Researcher: The target is the VPDSG-CTERM sorting domain-containing protein from a Verrucomicrobiota bacterium, possibly just one domain of it. Target sequence: MKTTIFSALAAGVLLLGGASASAIPYAHDYEVFSIEQSLVEYLSKDGRATYSGSFNILDQGFDPECMEIFKVELKFRFKDDSSSDGKEKVTITLDSSPLVSSLELTSGGWTTVARTYTSGTILDLLSDGILNYTVTAEKGDFKLKEAKLYVKAKRTCVPDNGTTLVLLGTGLVTLVGLQRRFAA
The binder is a minibinder of 71 residues. Starting sequence: RYVREIRRAYRIFKATGNPEMFENFMRRMKQRLRQIEQENGPNDEVDDAENEMDDLEEEYERIMREMRRQQ

Predicted complex (target, then binder):
Amino acid sequence: MKTTIFSALAAGVLLLGGASASAIPYAHDYEVFSIEQSLVEYLSKDGRATYSGSFNILDQGFDPECMEIFKVELKFRFKDDSSSDGKEKVTITLDSSPLVSSLELTSGGWTTVARTYTSGTILDLLSDGILNYTVTAEKGDFKLKEAKLYVKAKRTCVPDNGTTLVLLGTGLVTLVGLQRRFAA
Amino acid sequence: RYVREIRRAYRIFKATGNPEMFENFMRRMKQRLRQIEQENGPNDEVDDAENEMDDLEEEYERIMREMRRQQ
């Protein structure tokens, strides 16, 4: 039961979502999409050498037809617990594009691979809302602890769906109002 | 900066045995760090804090298992 500390953290994320809703009058001229994956993937050149994962921002409301990505931030965190003199090496590939090849990890510690993109292939790969990745142990063993994606996109279409959001918002306000009438 | 706050919270937990206070602090700090990273991009101070928090959570879980087993 490892456990459930991460589950409590997920509940904290939901509470943040509620606070973000209180900032609705603070509309940005862009949208932010974020995915944080807490991983416990042990990788070893001589054992399980490759982990394949994916980021999908479509579930957060990214619309490929009406949004244009202009900034992407990627981050991977690795922990090497096993040897201070080992030369562990990792390769990270995003779909078909290498991010790092045979990168040496910090022995007995943490290594972070972070990249910020404002143009180029990664934005094109994410244009459909999905970015697949692989992490490969080229030498030694280590843990993949986290994969993060942050995306900023601007709207390029007239927001015809604004009426739908207003109707949903009106429905929620109506439900709250009915609840207060019955609680009195 | 953040690492110092995290280590202080952990020292308070070890001195008082109050797990709720530490768990609330860790939850709030993770939210704070997430917002900073989303607004400002990659940040070494955030990275160091996330690494420290993961290390301390592993030790915290071990301590909490030991305490429950002895009861």
What does the site look like?

Modeller: It is a surface of β-strands, rich in positive charge: target K75, R77, K79, K145 and K148 all lie there. Among them sit two aromatic residues, W110 and Y150, the small A114, and a few acids, E36, E73 and E146. The binder covers it with helix 2, helix 3 and the loop between them. Helix 3 brings a row of acids, while helix 2 brings R34, E37 and Q38. Structures and outcomes alike are computed, the outcomes coming from how a model rates the interface; nothing here is measured.

Researcher: The first trial is D55A, in helix 3. What does D55 do before the replacement?

Modeller: Binder D55 forms a salt bridge with target K79, and it hydrogen-bonds to W110 and lies against it. D55A is predicted to bind worse, so the starting design stays the current lead. The model finds no placement it trusts for the variant, so new contacts can't be read. Alanine has neither charge nor a polar group, which probably costs both the salt bridge and the hydrogen bond.

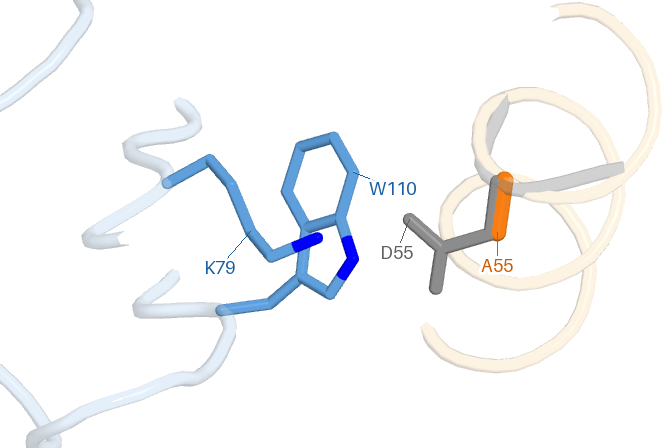
D55A laid onto the earlier design's pose, with the old side chain gray, the new one orange and target K79 and W110 blue. Here and below, any dashes link polar atoms that lie close in one sampled model; some don't hold up in repeat predictions, and the text doesn't count them.

Researcher: Next is N51W, one turn earlier in helix 3. N51 hydrogen-bonds to target R77 and rests against W110. What does a large aromatic do there?

Modeller: The predicted effect is negative, and the current lead is unchanged. Again the variant has no reliable pose. Tryptophan is far bulkier than asparagine, and the likely problem is fitting that bulk into a place where a small polar residue already meets both neighbours.

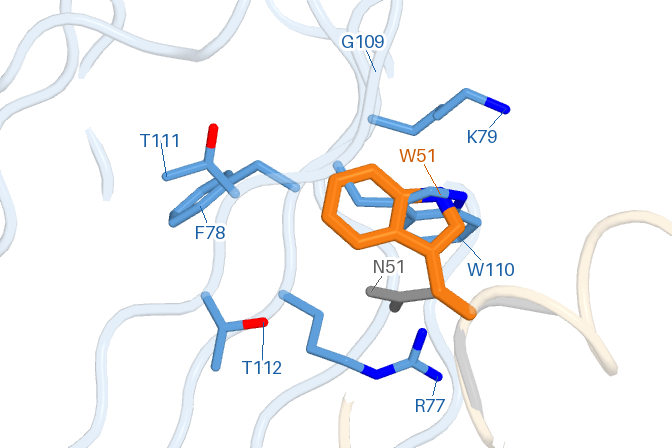
N51W laid onto the earlier design's pose, with target R77, F78, K79, G109, W110, T111 and T112.

Researcher: E58D keeps the charge but shortens the side chain. What does E58 hold?

Modeller: It makes a salt bridge with target K145, its only listed contact. With aspartate, predicted binding is about the same, so E58 stays in the current lead. D58 only just reaches K145, and the binder's pose shifts. The shorter acid plausibly explains the looser contact; the shift may help make up for it, though the contacts don't prove that.

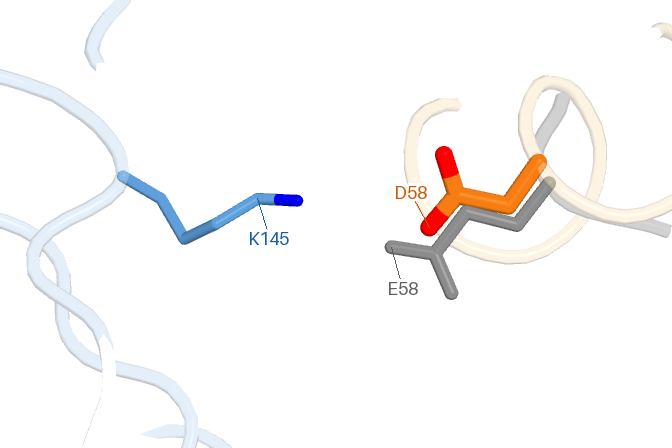
E58D beside target K145.

Researcher: Q31R adds a positive charge in helix 2. Does Q31 touch the target?

Modeller: Not in any lasting way, and neither does R31. The replacement is predicted to make no real difference and is not carried forward. A side chain without a steady partner has little to gain or lose here.

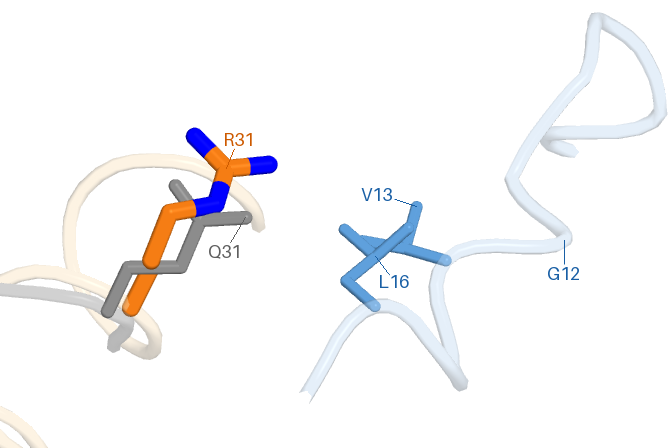
Q31R, with target G12, V13 and L16 drawn nearby.

Researcher: Now D54E in helix 3. D54 pairs with target R77 and lies against W110; glutamate has the same charge and more length.

Modeller: D54E is expected to be a weaker binder, so D54 remains. No dependable pose comes out for E54. As the charge is unchanged, the extra length is the likely fault.

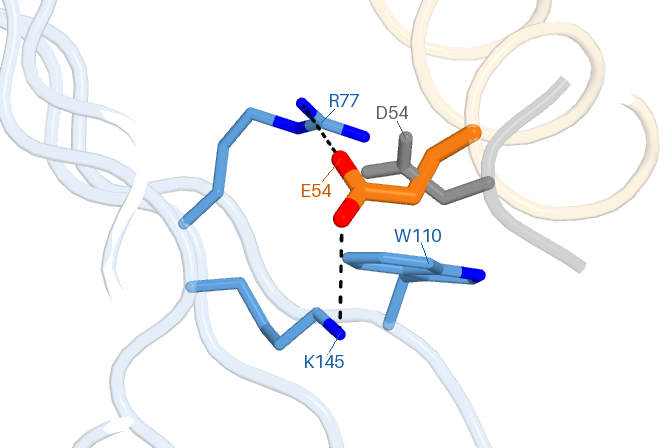
D54E with target R77, W110 and K145.

Researcher: The same position gets D54S, which is short but uncharged. Does losing the salt bridge with R77 matter?

Modeller: D54S is predicted to bind better, and it becomes the current lead. S54 hydrogen-bonds to target R77 and still rests against W110. A small polar side chain seems to suit this spot, and the full charge appears unnecessary. Why serine should surpass aspartate, rather than match it, the contacts don't show.

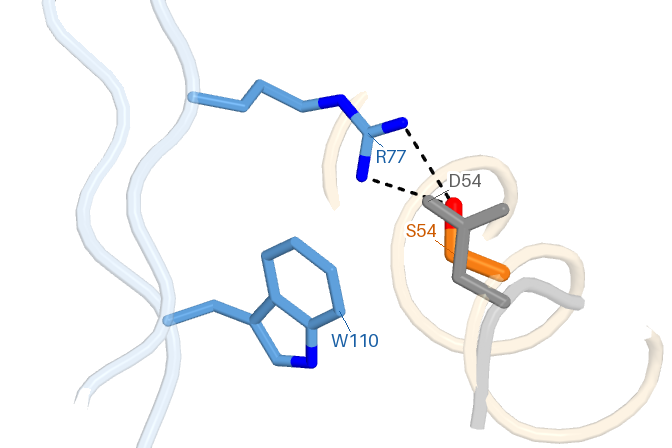
D54S with target R77 and W110.

Researcher: With S54 in place, the next trial is R34M in helix 2. What is R34 doing?

Modeller: It forms a salt bridge with target E36 and lies against both E36 and Y150. Switching to methionine leaves predicted binding about level, so R34 is kept. M34 still touches Y150 but loses E36. Perhaps its nonpolar contact with the tyrosine offsets the lost charge pair.

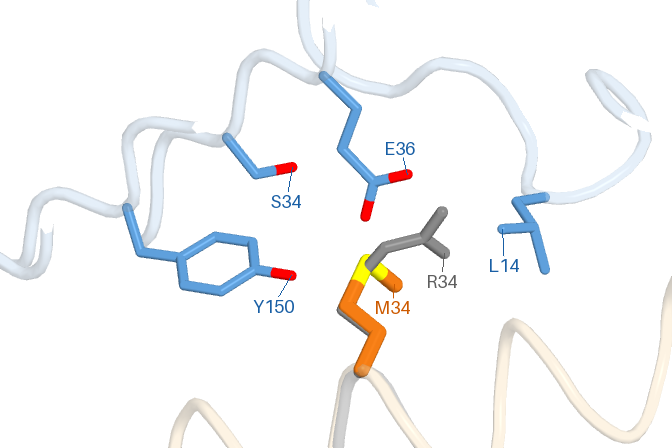
R34M, the old binder laid onto the new pose, with target L14, S34, E36 and Y150.

Researcher: Back to binder position 58, this time E58A. The salt bridge with target K145 is at stake again.

Modeller: Here the predicted effect is strongly negative, and E58 stays. The model gives no trustworthy pose for A58. Alanine cannot pair with a lysine, whereas aspartate kept the charge and held level, so a negative charge is probably what this position needs.

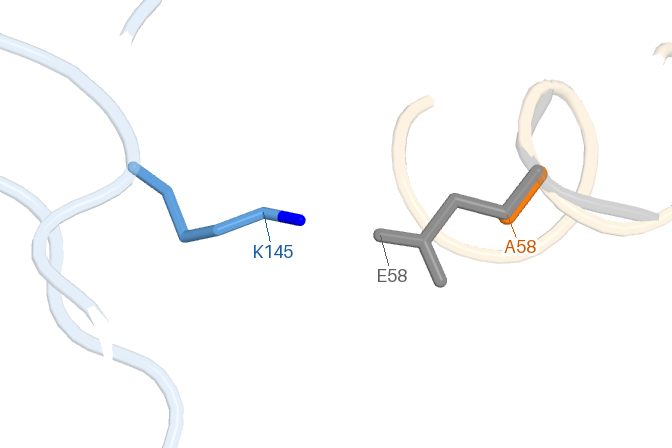
E58A laid onto the earlier design's pose, with target K145.

Researcher: E37Q removes a charge from helix 2 while nearly keeping the shape. What surrounds E37?

Modeller: Binder E37 makes salt bridges with target K75 and K148, and it both hydrogen-bonds to Y150 and lies against it. E37Q is expected to be a much weaker binder, and the current lead stands. No contacts can be trusted for Q37. Glutamine is close to glutamate in size but neutral, so the missing charge between two lysines is the likely cause.

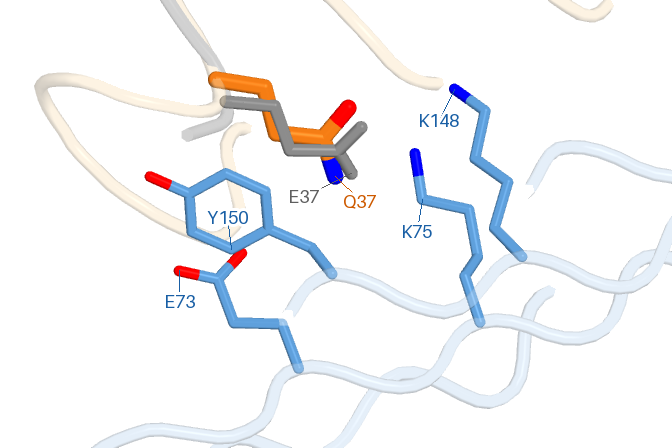
E37Q with target E73, K75, K148 and Y150.

Researcher: G41S is in the loop between the helices. Glycine has no side chain, so is there much to lose?

Modeller: G41 merely comes near target E73. Even so, G41S is predicted to bind worse, and glycine is kept. S41 has only glancing contact with K71, E73 and T116, while binder E50, over in helix 3, loses its salt bridge with R77. Serine's added bulk may disturb the fit, but the link to E50 is a guess.

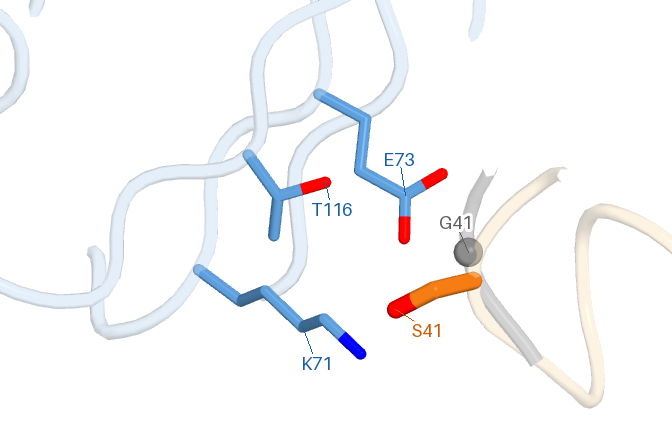
G41S with target K71, E73 and T116.

Researcher: Next door in the loop is P42F. P42 touches only target A114. What happens with a large aromatic ring?

Modeller: P42F is predicted to bind much better, and it joins S54 in the current lead. F42 keeps A114 and adds contact with target E73, L74, K75 and Y150. The broad, nonpolar ring probably covers surface that proline could not reach.

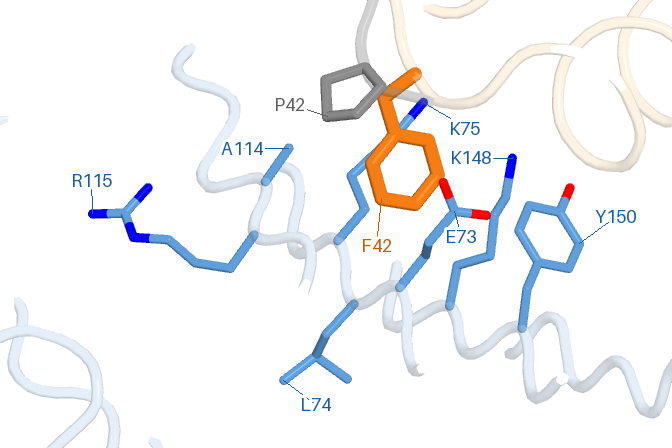
P42F with target E73, L74, K75, A114, R115, K148 and Y150.

Researcher: Q38I trades a polar side chain for a greasy one in helix 2. What does Q38 contribute at this stage?

Modeller: Its side chain lies against target V32 and Y150 and hydrogen-bonds to S34, while its backbone hydrogen-bonds to K152. The replacement is expected to be a stronger binder and becomes the current lead, alongside S54 and F42. I38 gives up the bond to S34 but keeps V32, Y150 and the backbone bond. A nonpolar side chain likely suits the valine and the tyrosine better.

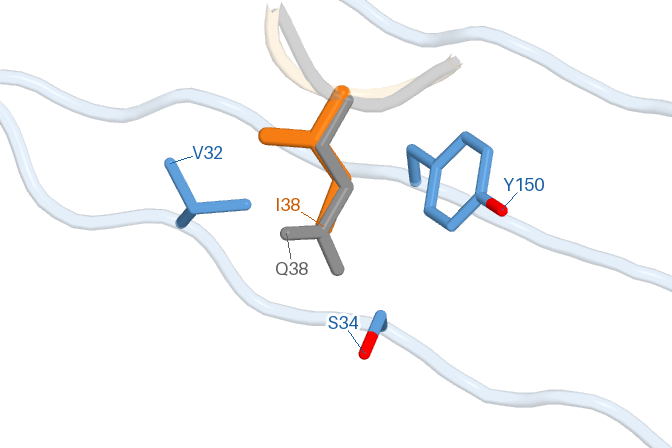
Q38I with target V32, S34 and Y150.

Researcher: E37K returns to binder position 37 and reverses its charge. The old contacts are still K75, K148 and Y150?

Modeller: Yes, all three on the target. The predicted effect is negative, and large, so E37 stays. K37 has no pose worth reading. A positive charge facing two lysines should repel them, which fits with the neutral glutamine failing there too.

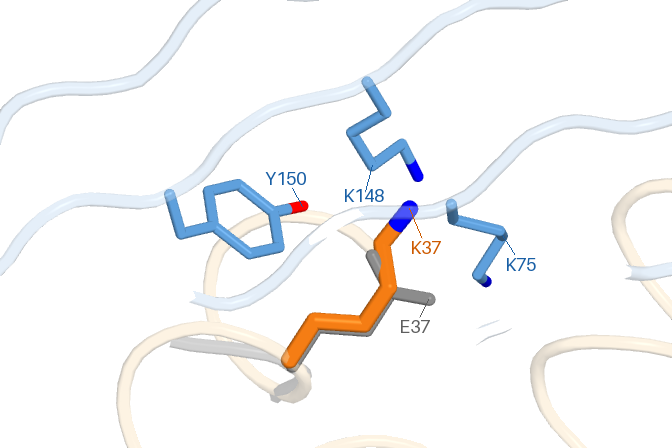
E37K laid onto the earlier design's pose, with target K75, K148 and Y150.

Researcher: E50Q neutralises an acid in helix 3. E50 pairs with target K75, R77 and K148, but it also sits close to the acidic E146. Which matters more?

Modeller: The pairing, it seems: E50Q is predicted to bind worse, and E50 is retained. Q50 hydrogen-bonds to K75, and its backbone keeps the bond to R77 that E50 also made. The three salt bridges are gone. Easing the repulsion from E146 apparently does not repay that loss.

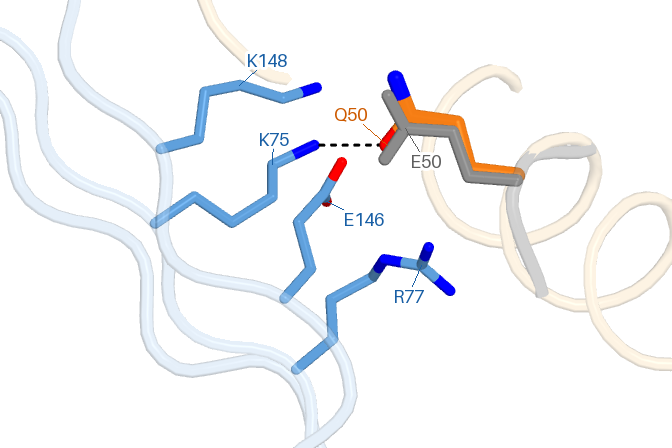
E50Q with target K75, R77, E146 and K148.

Researcher: R34M comes up again, now with I38 and F42 nearby. Does the new setting change the answer?

Modeller: No, predicted binding is once more about equal, and R34 stays. As before, R34 has its salt bridge with target E36 and touches Y150, while M34 keeps only the tyrosine. The charge pair still looks dispensable.

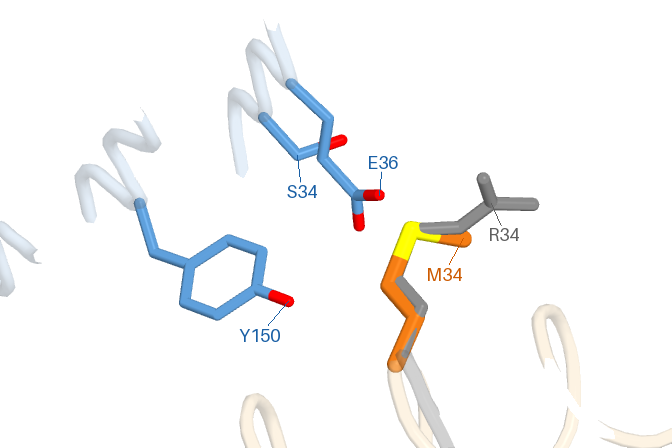
R34M in the later design, with target S34, E36 and Y150.

Researcher: And E61Q, further along helix 3?

Modeller: Neither E61 nor Q61 has a steady contact with the target. The prediction is essentially unchanged, and E61 is kept. Away from any partner, losing this charge seems to matter little.

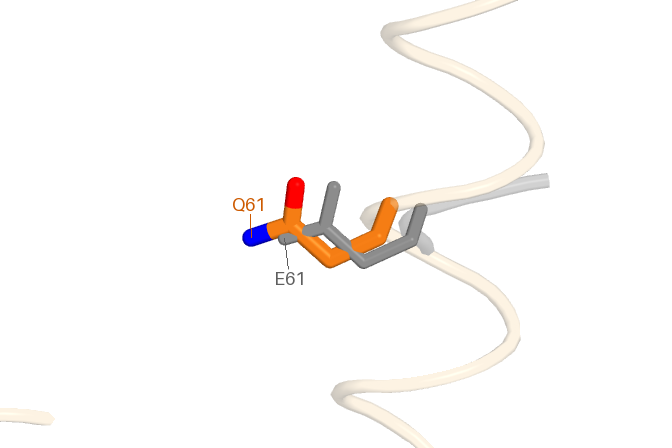
E61Q, with no target residue close enough to be drawn.

Researcher: Which design ends up as the overall best?

Modeller: The one carrying D54S, P42F and Q38I, predicted to bind much better than the start. Final sequence: RYVREIRRAYRIFKATGNPEMFENFMRRMKQRLRQIEIENGFNDEVDDAENEMSDLEEEYERIMREMRRQQ

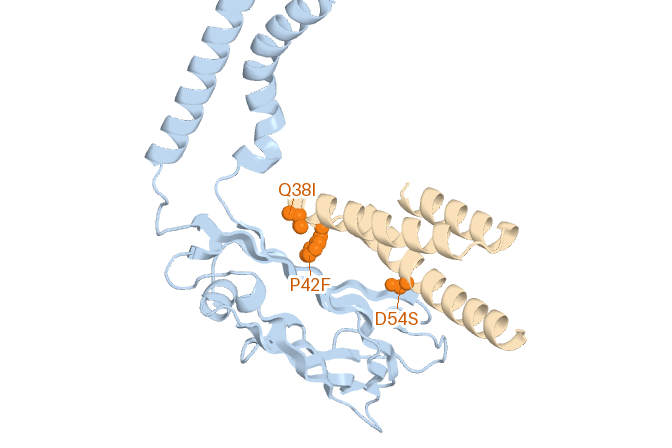
The whole final complex, target pale blue and binder pale orange, with the side chains that differ from the start as orange spheres.

Researcher: So what does this target want from a binder?

Modeller: The predictions favor acids facing its lysines and arginine. Binder E37 should stay glutamate, since both the neutral and the positive replacement fare much worse. E50 is better charged than neutral. Position 58 needs an acid, with either length accepted, and D55 outperforms alanine beside K79 and W110. D47 also pairs with K75, but it is untested.

Charge is not the answer everywhere. Near R77 and W110, position 54 favors small, polar serine over either acid, and position 51 favors asparagine over bulky tryptophan. Around Y150, nonpolar surface pays: phenylalanine at 42 and isoleucine at 38 each improve the prediction on their own. Position 34 tolerates arginine or methionine.

What to avoid is removing or reversing the acids that pair with lysines, crowding the helix 3 face by W110, and adding a side chain at G41, where even serine is predicted to hurt. Positions 31 and 61, which lack steady contacts, offer little leverage in the replacements tried.